Biochemist: The target is nucleoid-associated protein DLM70_04055 from Chloroflexota, possibly just one domain of it.

Target sequence: MGAGWAEVRGVLNPKMLKQIEQMQADMMKAQEELGAVTVEGSAGGGAVVVVMNGHQQVQSVTIEPEFVDPEDVETLQDAIVAALTNAQDKAQELAQQRMGAATGGLSGLNLPGLP

Starting minibinder: PLKELEKELEKLKKTPETPEELQKAMQKLIDVFIEEMVKEGDLSDEEQDKAFKFLIESLKELVPEWAEKQKENN

Predicted starting complex, target first:
């Protein structure tokens, strides 16, 4: 049941349709770009670094060898969790910024419609 | 026509968890807008403009609402 393309053009202002199409493209592009942009989370004074993309997919984990103490595994485990959490927070902020930017272009648009 | 958009907007504020789901929610709201405009095919220019303004403001709201939901889940 969706409207056909010709039927839509007969009802909606062409400028309105163009704005909708541009916004759809901007949103799709922003969502796609999140996979290519990364953030870093860290803990243990930088001894543990986690890299994530904007979709919160882990790209790498780096651990300084000097931070690893076989007799204190719990400190390492805590640092890894903290670094992951830090990276997730930054990835969420990145996603909010990119998705919000995609809708921000509408703030300055003239509203379509009346001649 | 605003009634159906309002109903859909409220539903969509609660569902997206990922950026992909957010983009799909925005597409759905646009789809509902188009369906309502076609169904109400005798709307005045003023009525169409009012509905479009509501659509634009609703889309702008979805990102901040999604971001607030993400903070609650973390």
């Amino acid at each position: 049941m969706g409207a056909g393309w010709a039927e839509v053009r007969g009802v909606l202002n062409p400028k309105m349709l163009k704005q909708i199409e541009q916004m759809q493209a901007d949103m799709m592009k922003a969502q796609e770009e999140l996979g290519a942009v990364t953030v870093e989370g860290s803990a243990g004074g930088g001894a543990v670094v986690v890299v994530m993309n904007g979709h919160q997919q882990v790209q790498s984990v780096t651990i300084e060898p000097e931070f690893v103490d076989p007799e204190d595994v719990e400190t390492l485990q805590d640092a890894i969790v903290a670094a992951l959490t830090n990276a997730q927070d930054k990835a969420q902020e990145l996603a909010q910024q990119r998705m919000g930017a995609a809708t921000g272009g509408l703030s300055g648009l003239n509203l379509p419609g009346l001649p | 026509p605003l009634k159906e958009l309002e109903k859909e907007l409220e539903k969509l504020k609660k569902t997206p968890e990922t950026p992909e789901e957010l983009q799909k929610a925005m597409q759905k709201l646009i789809d509902v807008f188009i369906e309502e405009m076609v169904k109400e095919g005798d709307l005045s220019d003023e009525e169409q403009d009012k509905a479009f303004k509501f659509l634009i403001e609703s889309l702008k709201e979805l990102v901040p609402e999604w971001a607030e939901k993400q903070k609650e889940n973390n």

Structural biologist: The structures are computed, and every verdict on binding comes from scoring their interfaces rather than from measurement.

Biochemist: What do L59M and A67G, in the binder's third helix, do?

Structural biologist: The mutant scores below the starting design, our reference. Methionine keeps leucine's contact with target M23 and adds M27, but glycine loses alanine's contact with target Q96, and binder V63 leaves target M99 and G100. Glycine may loosen the helix, though the edits aren't separated.

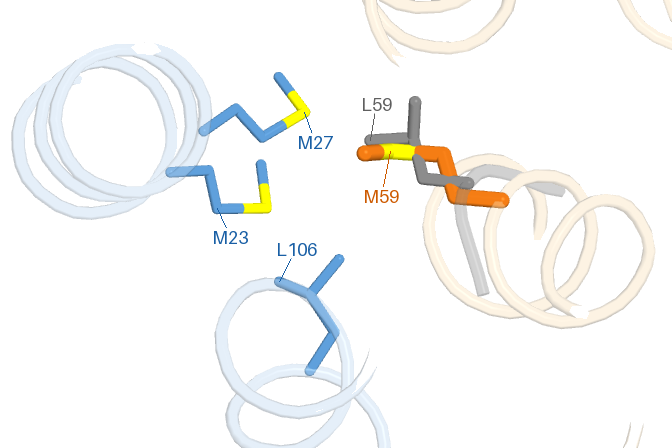
L59M near target M23, M27 and L106, with the old side chain gray, the new one orange and target residues blue. These views use one predicted model apiece and draw its polar contacts as dashes; the text follows the consensus of the predictions, so the two can differ.

Biochemist: How about I30F in the second helix, with K60L in the third?

Structural biologist: That scores far below the reference. I30 lies against target M23 and Q24, while K60 only grazes target T103 and S107. The mutant can't be placed reliably, so crowding by the ring is just a guess.

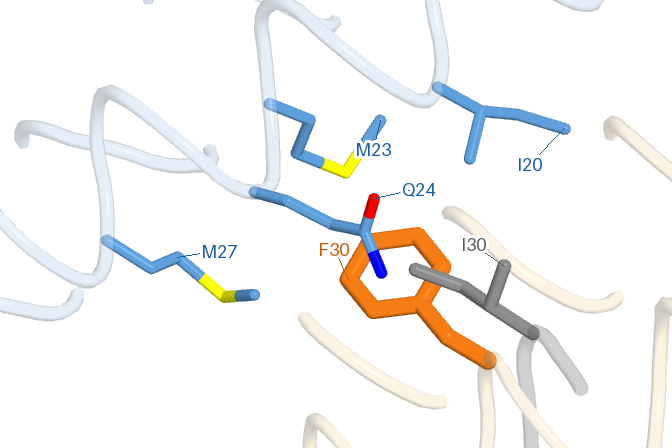
I30F beside target I20, M23, Q24 and M27.

Biochemist: And K53W with Q70Y, both in the third helix?

Structural biologist: The pair is predicted to destabilize the complex. Neither residue at 53 engages the target consistently. Tyrosine gives up glutamine's packing and hydrogen bond with target Q92, a plausible cost, and the binder shifts position.

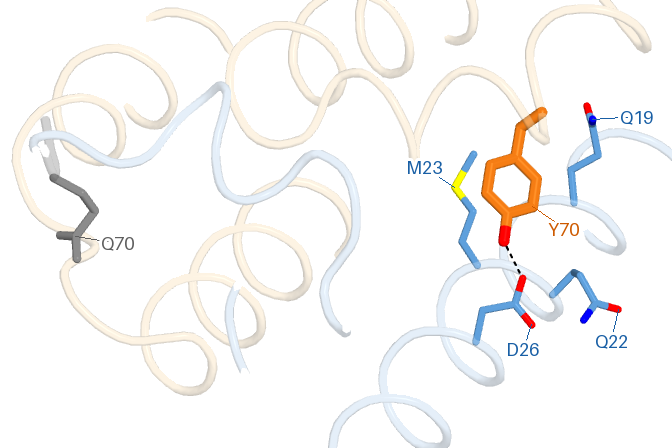
Q70Y, with the old binder overlaid on the new pose, near target Q19, Q22, M23 and D26.

Biochemist: What about F33L alone, in the second helix?

Structural biologist: It scores below the reference. Phenylalanine rests against target M16 and I20, while leucine holds neither. This greasy patch seems to need the ring's reach.

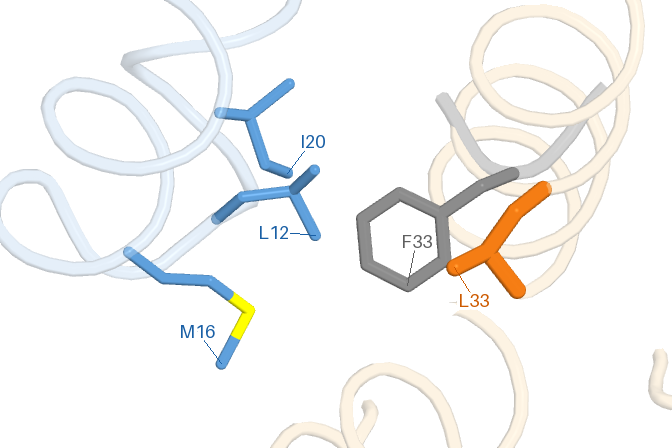
F33L with target L12, M16 and I20.

Biochemist: Take L22R, in the second helix, with L59Q.

Structural biologist: The predicted destabilization is large. The leucines meet target M99 and M23 respectively, and the mutant has no trustworthy placement. A charge beside M99 could be costly, but neither edit can be singled out.

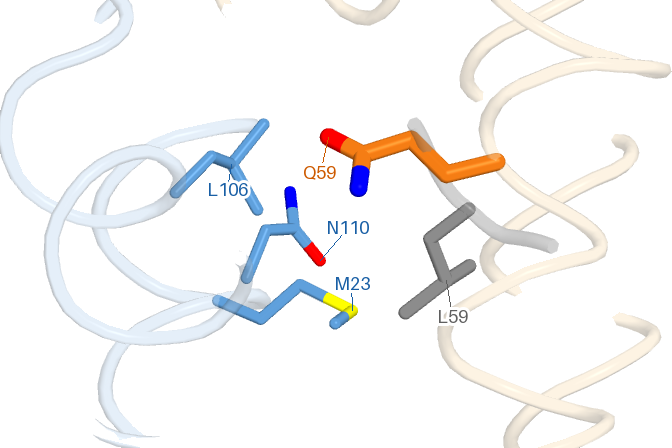
L59Q near target M23, L106 and N110.

Biochemist: What does K60Q do?

Structural biologist: It scores about level with the reference. Glutamine replaces lysine's glancing contacts with a hydrogen bond to the backbone of target T103. Binder Q27 loses its bond to target Q24, perhaps offsetting that. We keep lysine.

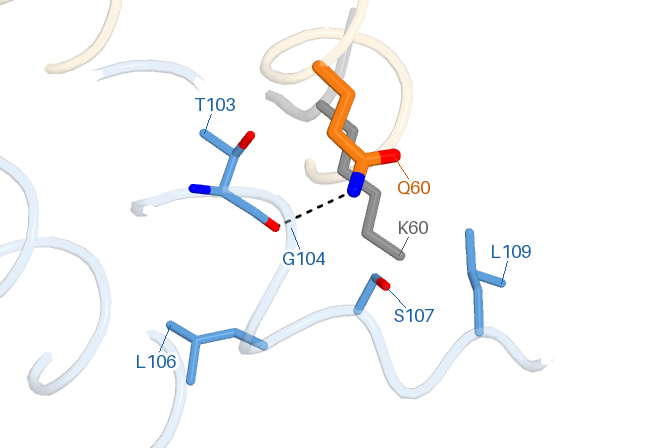
K60Q beside target T103, G104 and S107.

Biochemist: And M37W, in the second helix, with K53E?

Structural biologist: This mutant falls below the reference. Tryptophan retains methionine's contact with target L12 and adds packing and a backbone hydrogen bond at V11, while 53 stays unengaged. Binder F33 loses target M16, so the bulk may disturb its neighbor, though the charge reversal could also matter.

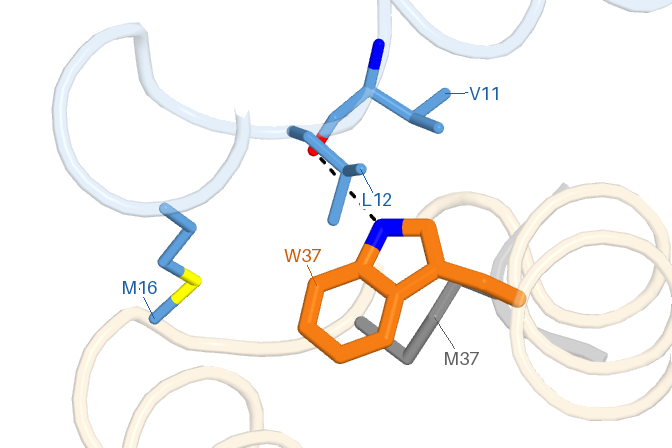
M37W with target V11, L12 and M16.

Biochemist: How does I34L, in the same helix, fare?

Structural biologist: Predicted stability is essentially unchanged. Both side chains touch target V8, and leucine also reaches W5. Either branched hydrophobe seems acceptable, and isoleucine stays.

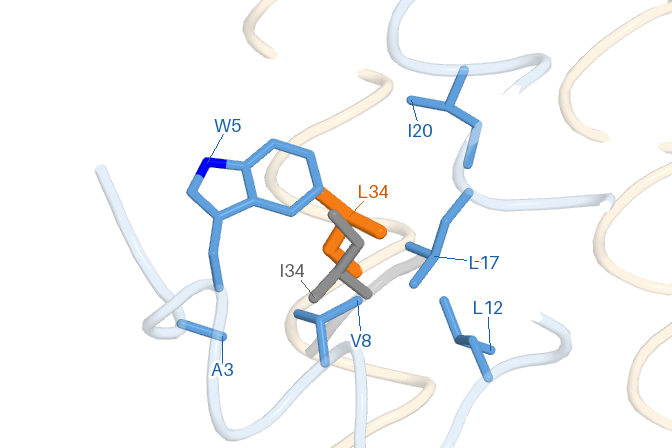
I34L near target W5, V8 and L12.

Biochemist: What about W66Q, in the third helix?

Structural biologist: It is predicted to destabilize the complex. Tryptophan lies against target Q92 and A95, whereas glutamine only brushes G100 and T103. Binder contacts at 20, 23 and 27 also slip, suggesting that the broad ring helps seat the binder.

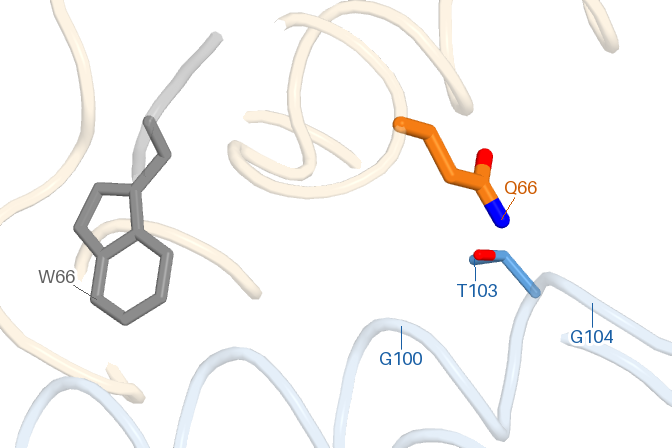
W66Q, with the old binder overlaid on the new pose, near target G100, T103 and G104.

Biochemist: And E20Q in the second helix, with P64D in the third?

Structural biologist: This scores far above the reference and replaces it, so both edits carry forward. Position 20 touches target Q31 either way, and aspartate skims target Q96, which proline doesn't engage. Binder I30 gains target M27, and binder Q48 bonds to the backbone of target N13. Removing a charge or a helix-straining proline might help, but the credit can't be divided.

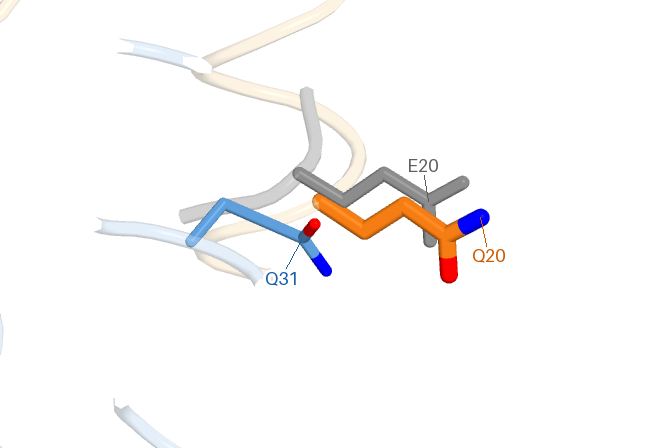
E20Q beside target Q31.

Biochemist: What does K60Q do in this background?

Structural biologist: The score hardly moves. Lysine now rests on target T103, while glutamine only grazes T103 and G104. Lysine stays, though that contact appears to matter little.

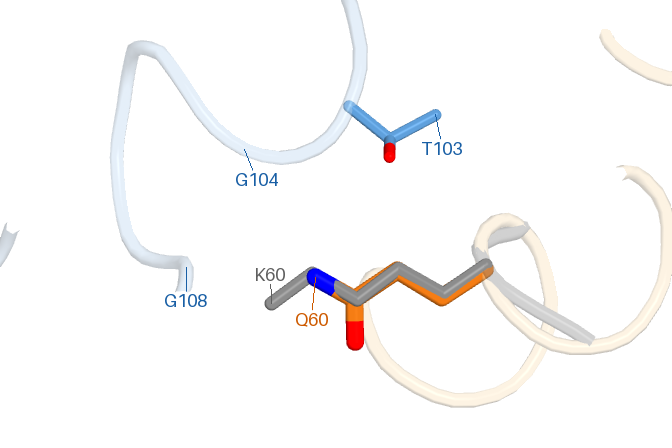
K60Q near target T103, G104 and G108.

Biochemist: How about P19V, in the second helix?

Structural biologist: It is predicted to stabilize the complex and becomes the reference. Valine keeps proline's contacts with target L34 and H55 and adds Q31 and M99, probably filling this partly hydrophobic site better. Binder D64 also gains a hydrogen bond to target Q96.

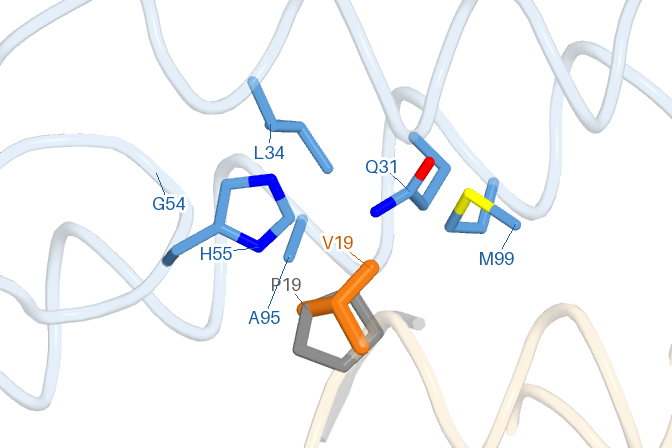
P19V among target Q31, L34, H55 and M99.

Biochemist: What happens with Q20L and W66T?

Structural biologist: The mutant scores far below the reference. Q20 now hydrogen-bonds to target H55, which leucine's side chain cannot do, and leucine merely skims Q31. Threonine loses tryptophan's hold on target A95 and Q96. Both losses may contribute.

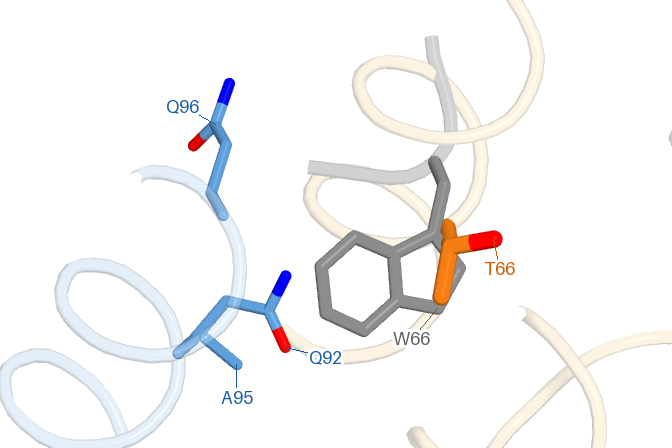
W66T near target Q92, A95 and Q96.

Biochemist: And D64N?

Structural biologist: It is about neutral in the prediction. Asparagine hydrogen-bonds to target Q96 just as aspartate does, so the charge looks dispensable. We keep aspartate.

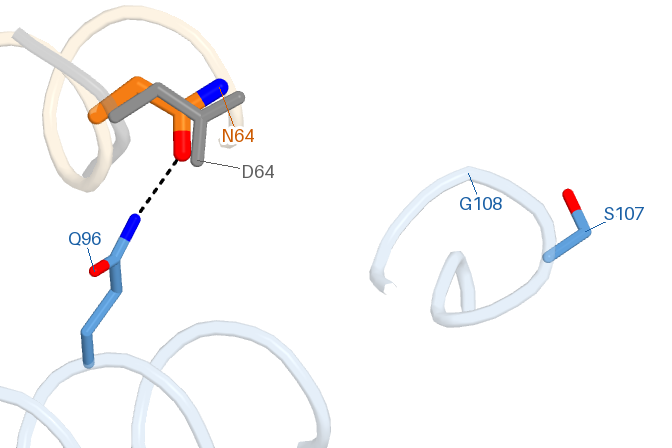
D64N with target Q96, S107 and G108.

Biochemist: What about A67K with Q70T?

Structural biologist: Together they are predicted to destabilize the complex greatly. Lysine keeps alanine's contact with target Q96, and threonine keeps glutamine's with Q92 while hydrogen-bonding to both. Those contacts don't explain the drop. Farther off, binder L22 loses target M99 and binder Q23 loses target M27 and M28, which may matter more.

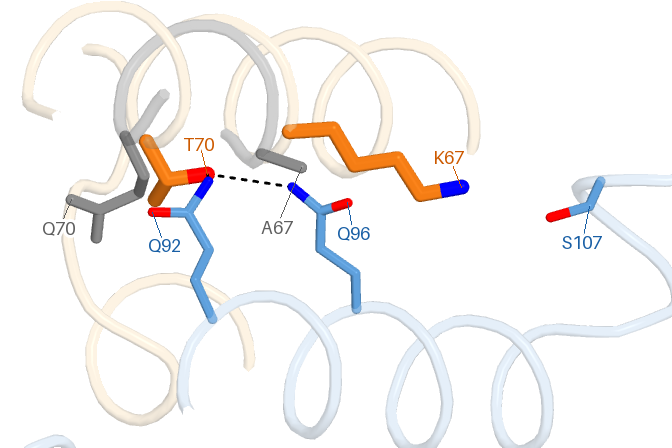
Q70T and A67K near target Q92, Q96 and S107.

Biochemist: How does Q23V, in the second helix, fare with Q70E?

Structural biologist: It scores below the reference. Q23 spans target M27, M28, Q31 and M99, but the shorter valine retains only Q31. Glutamate at 70 loses target Q92, so either edit could be responsible.

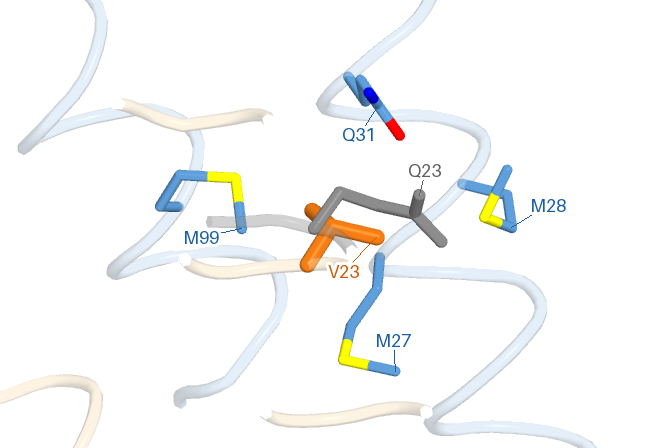
Q23V with target M27, M28, Q31 and M99.

Biochemist: And K60R?

Structural biologist: The score is much the same. Arginine, like lysine, only brushes target T103 and G105, as expected of a peripheral position. Lysine remains.

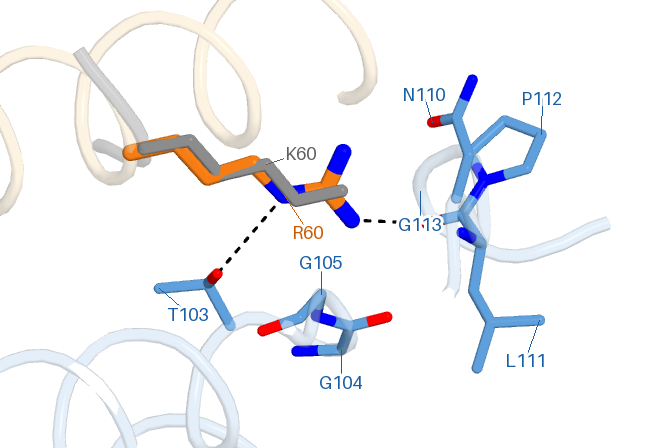
K60R near target T103, G104 and G105.

Biochemist: What does L59S do?

Structural biologist: It scores roughly even with the reference. Serine keeps leucine's contact with target T103 but loses M23. New hydrogen bonds from binder Q70 to target Q56 and Q92, and from binder N74 to target Q92, may compensate. Leucine stays, but seems inessential here.

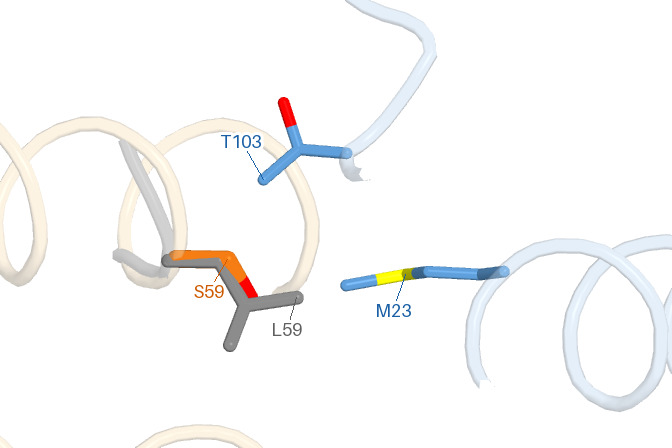
L59S beside target M23 and T103.

Biochemist: What about Q23F with K60M?

Structural biologist: This pair is predicted to destabilize the complex. Phenylalanine trades target M28 for A30 and L34, and methionine turns lysine's light touch into packing against target T103 and L106. Yet binder V63 and D64 both lose target Q96, so the added bulk may unseat the third helix.

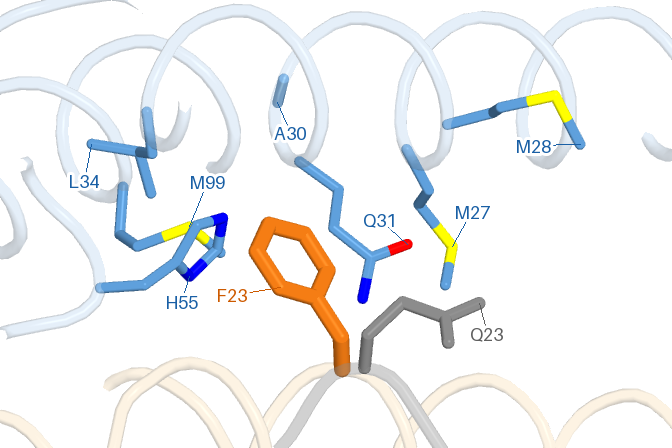
Q23F among target M27, A30, Q31, L34 and M99.

Biochemist: Which design comes out best overall?

Structural biologist: The one carrying P19V, E20Q and P64D. It scores far above the start, with a confidently predicted interface.

Final sequence: PLKELEKELEKLKKTPETVQELQKAMQKLIDVFIEEMVKEGDLSDEEQDKAFKFLIESLKELVDEWAEKQKENN

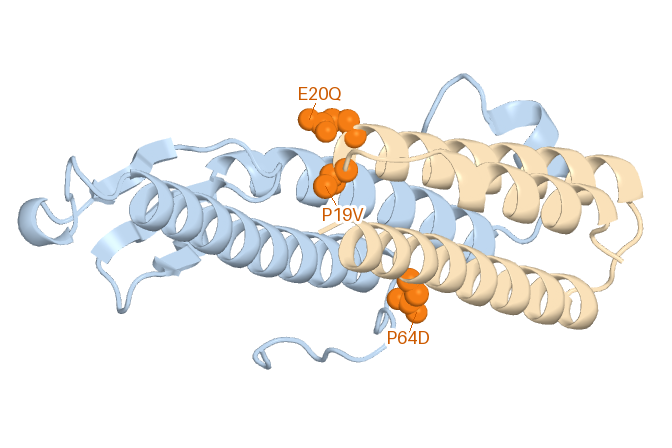
The whole final complex, with the target pale blue, the binder pale orange and the changed side chains as orange spheres.

Biochemist: So what does this target want from a binder?

Structural biologist: The predictions favor a hydrophobic face running along the second and third helices. Single edits give the firmest evidence: valine at binder 19 against target L34, H55 and M99, phenylalanine at 33 against target M16 and I20, and tryptophan at 66 against target A95 and Q96.

Paired edits suggest, less firmly, keeping binder L22, I30 and M37 on the target's hydrophobic side chains, glutamine at 23 among its methionines, and A67 and Q70 by target Q96 and Q92. Polar partners seem to suit target H55 and Q96: glutamine at binder 20, and aspartate or asparagine at 64. There is latitude for leucine at 34, serine at 59, and glutamine or arginine at 60.

The predictions argue against shrinking the aromatics at 33 and 66, and every mutant introducing an aromatic scores lower, although each carries a second edit. Extra contacts or hydrogen bonds are no guarantee of a better score, especially when established packing slips elsewhere.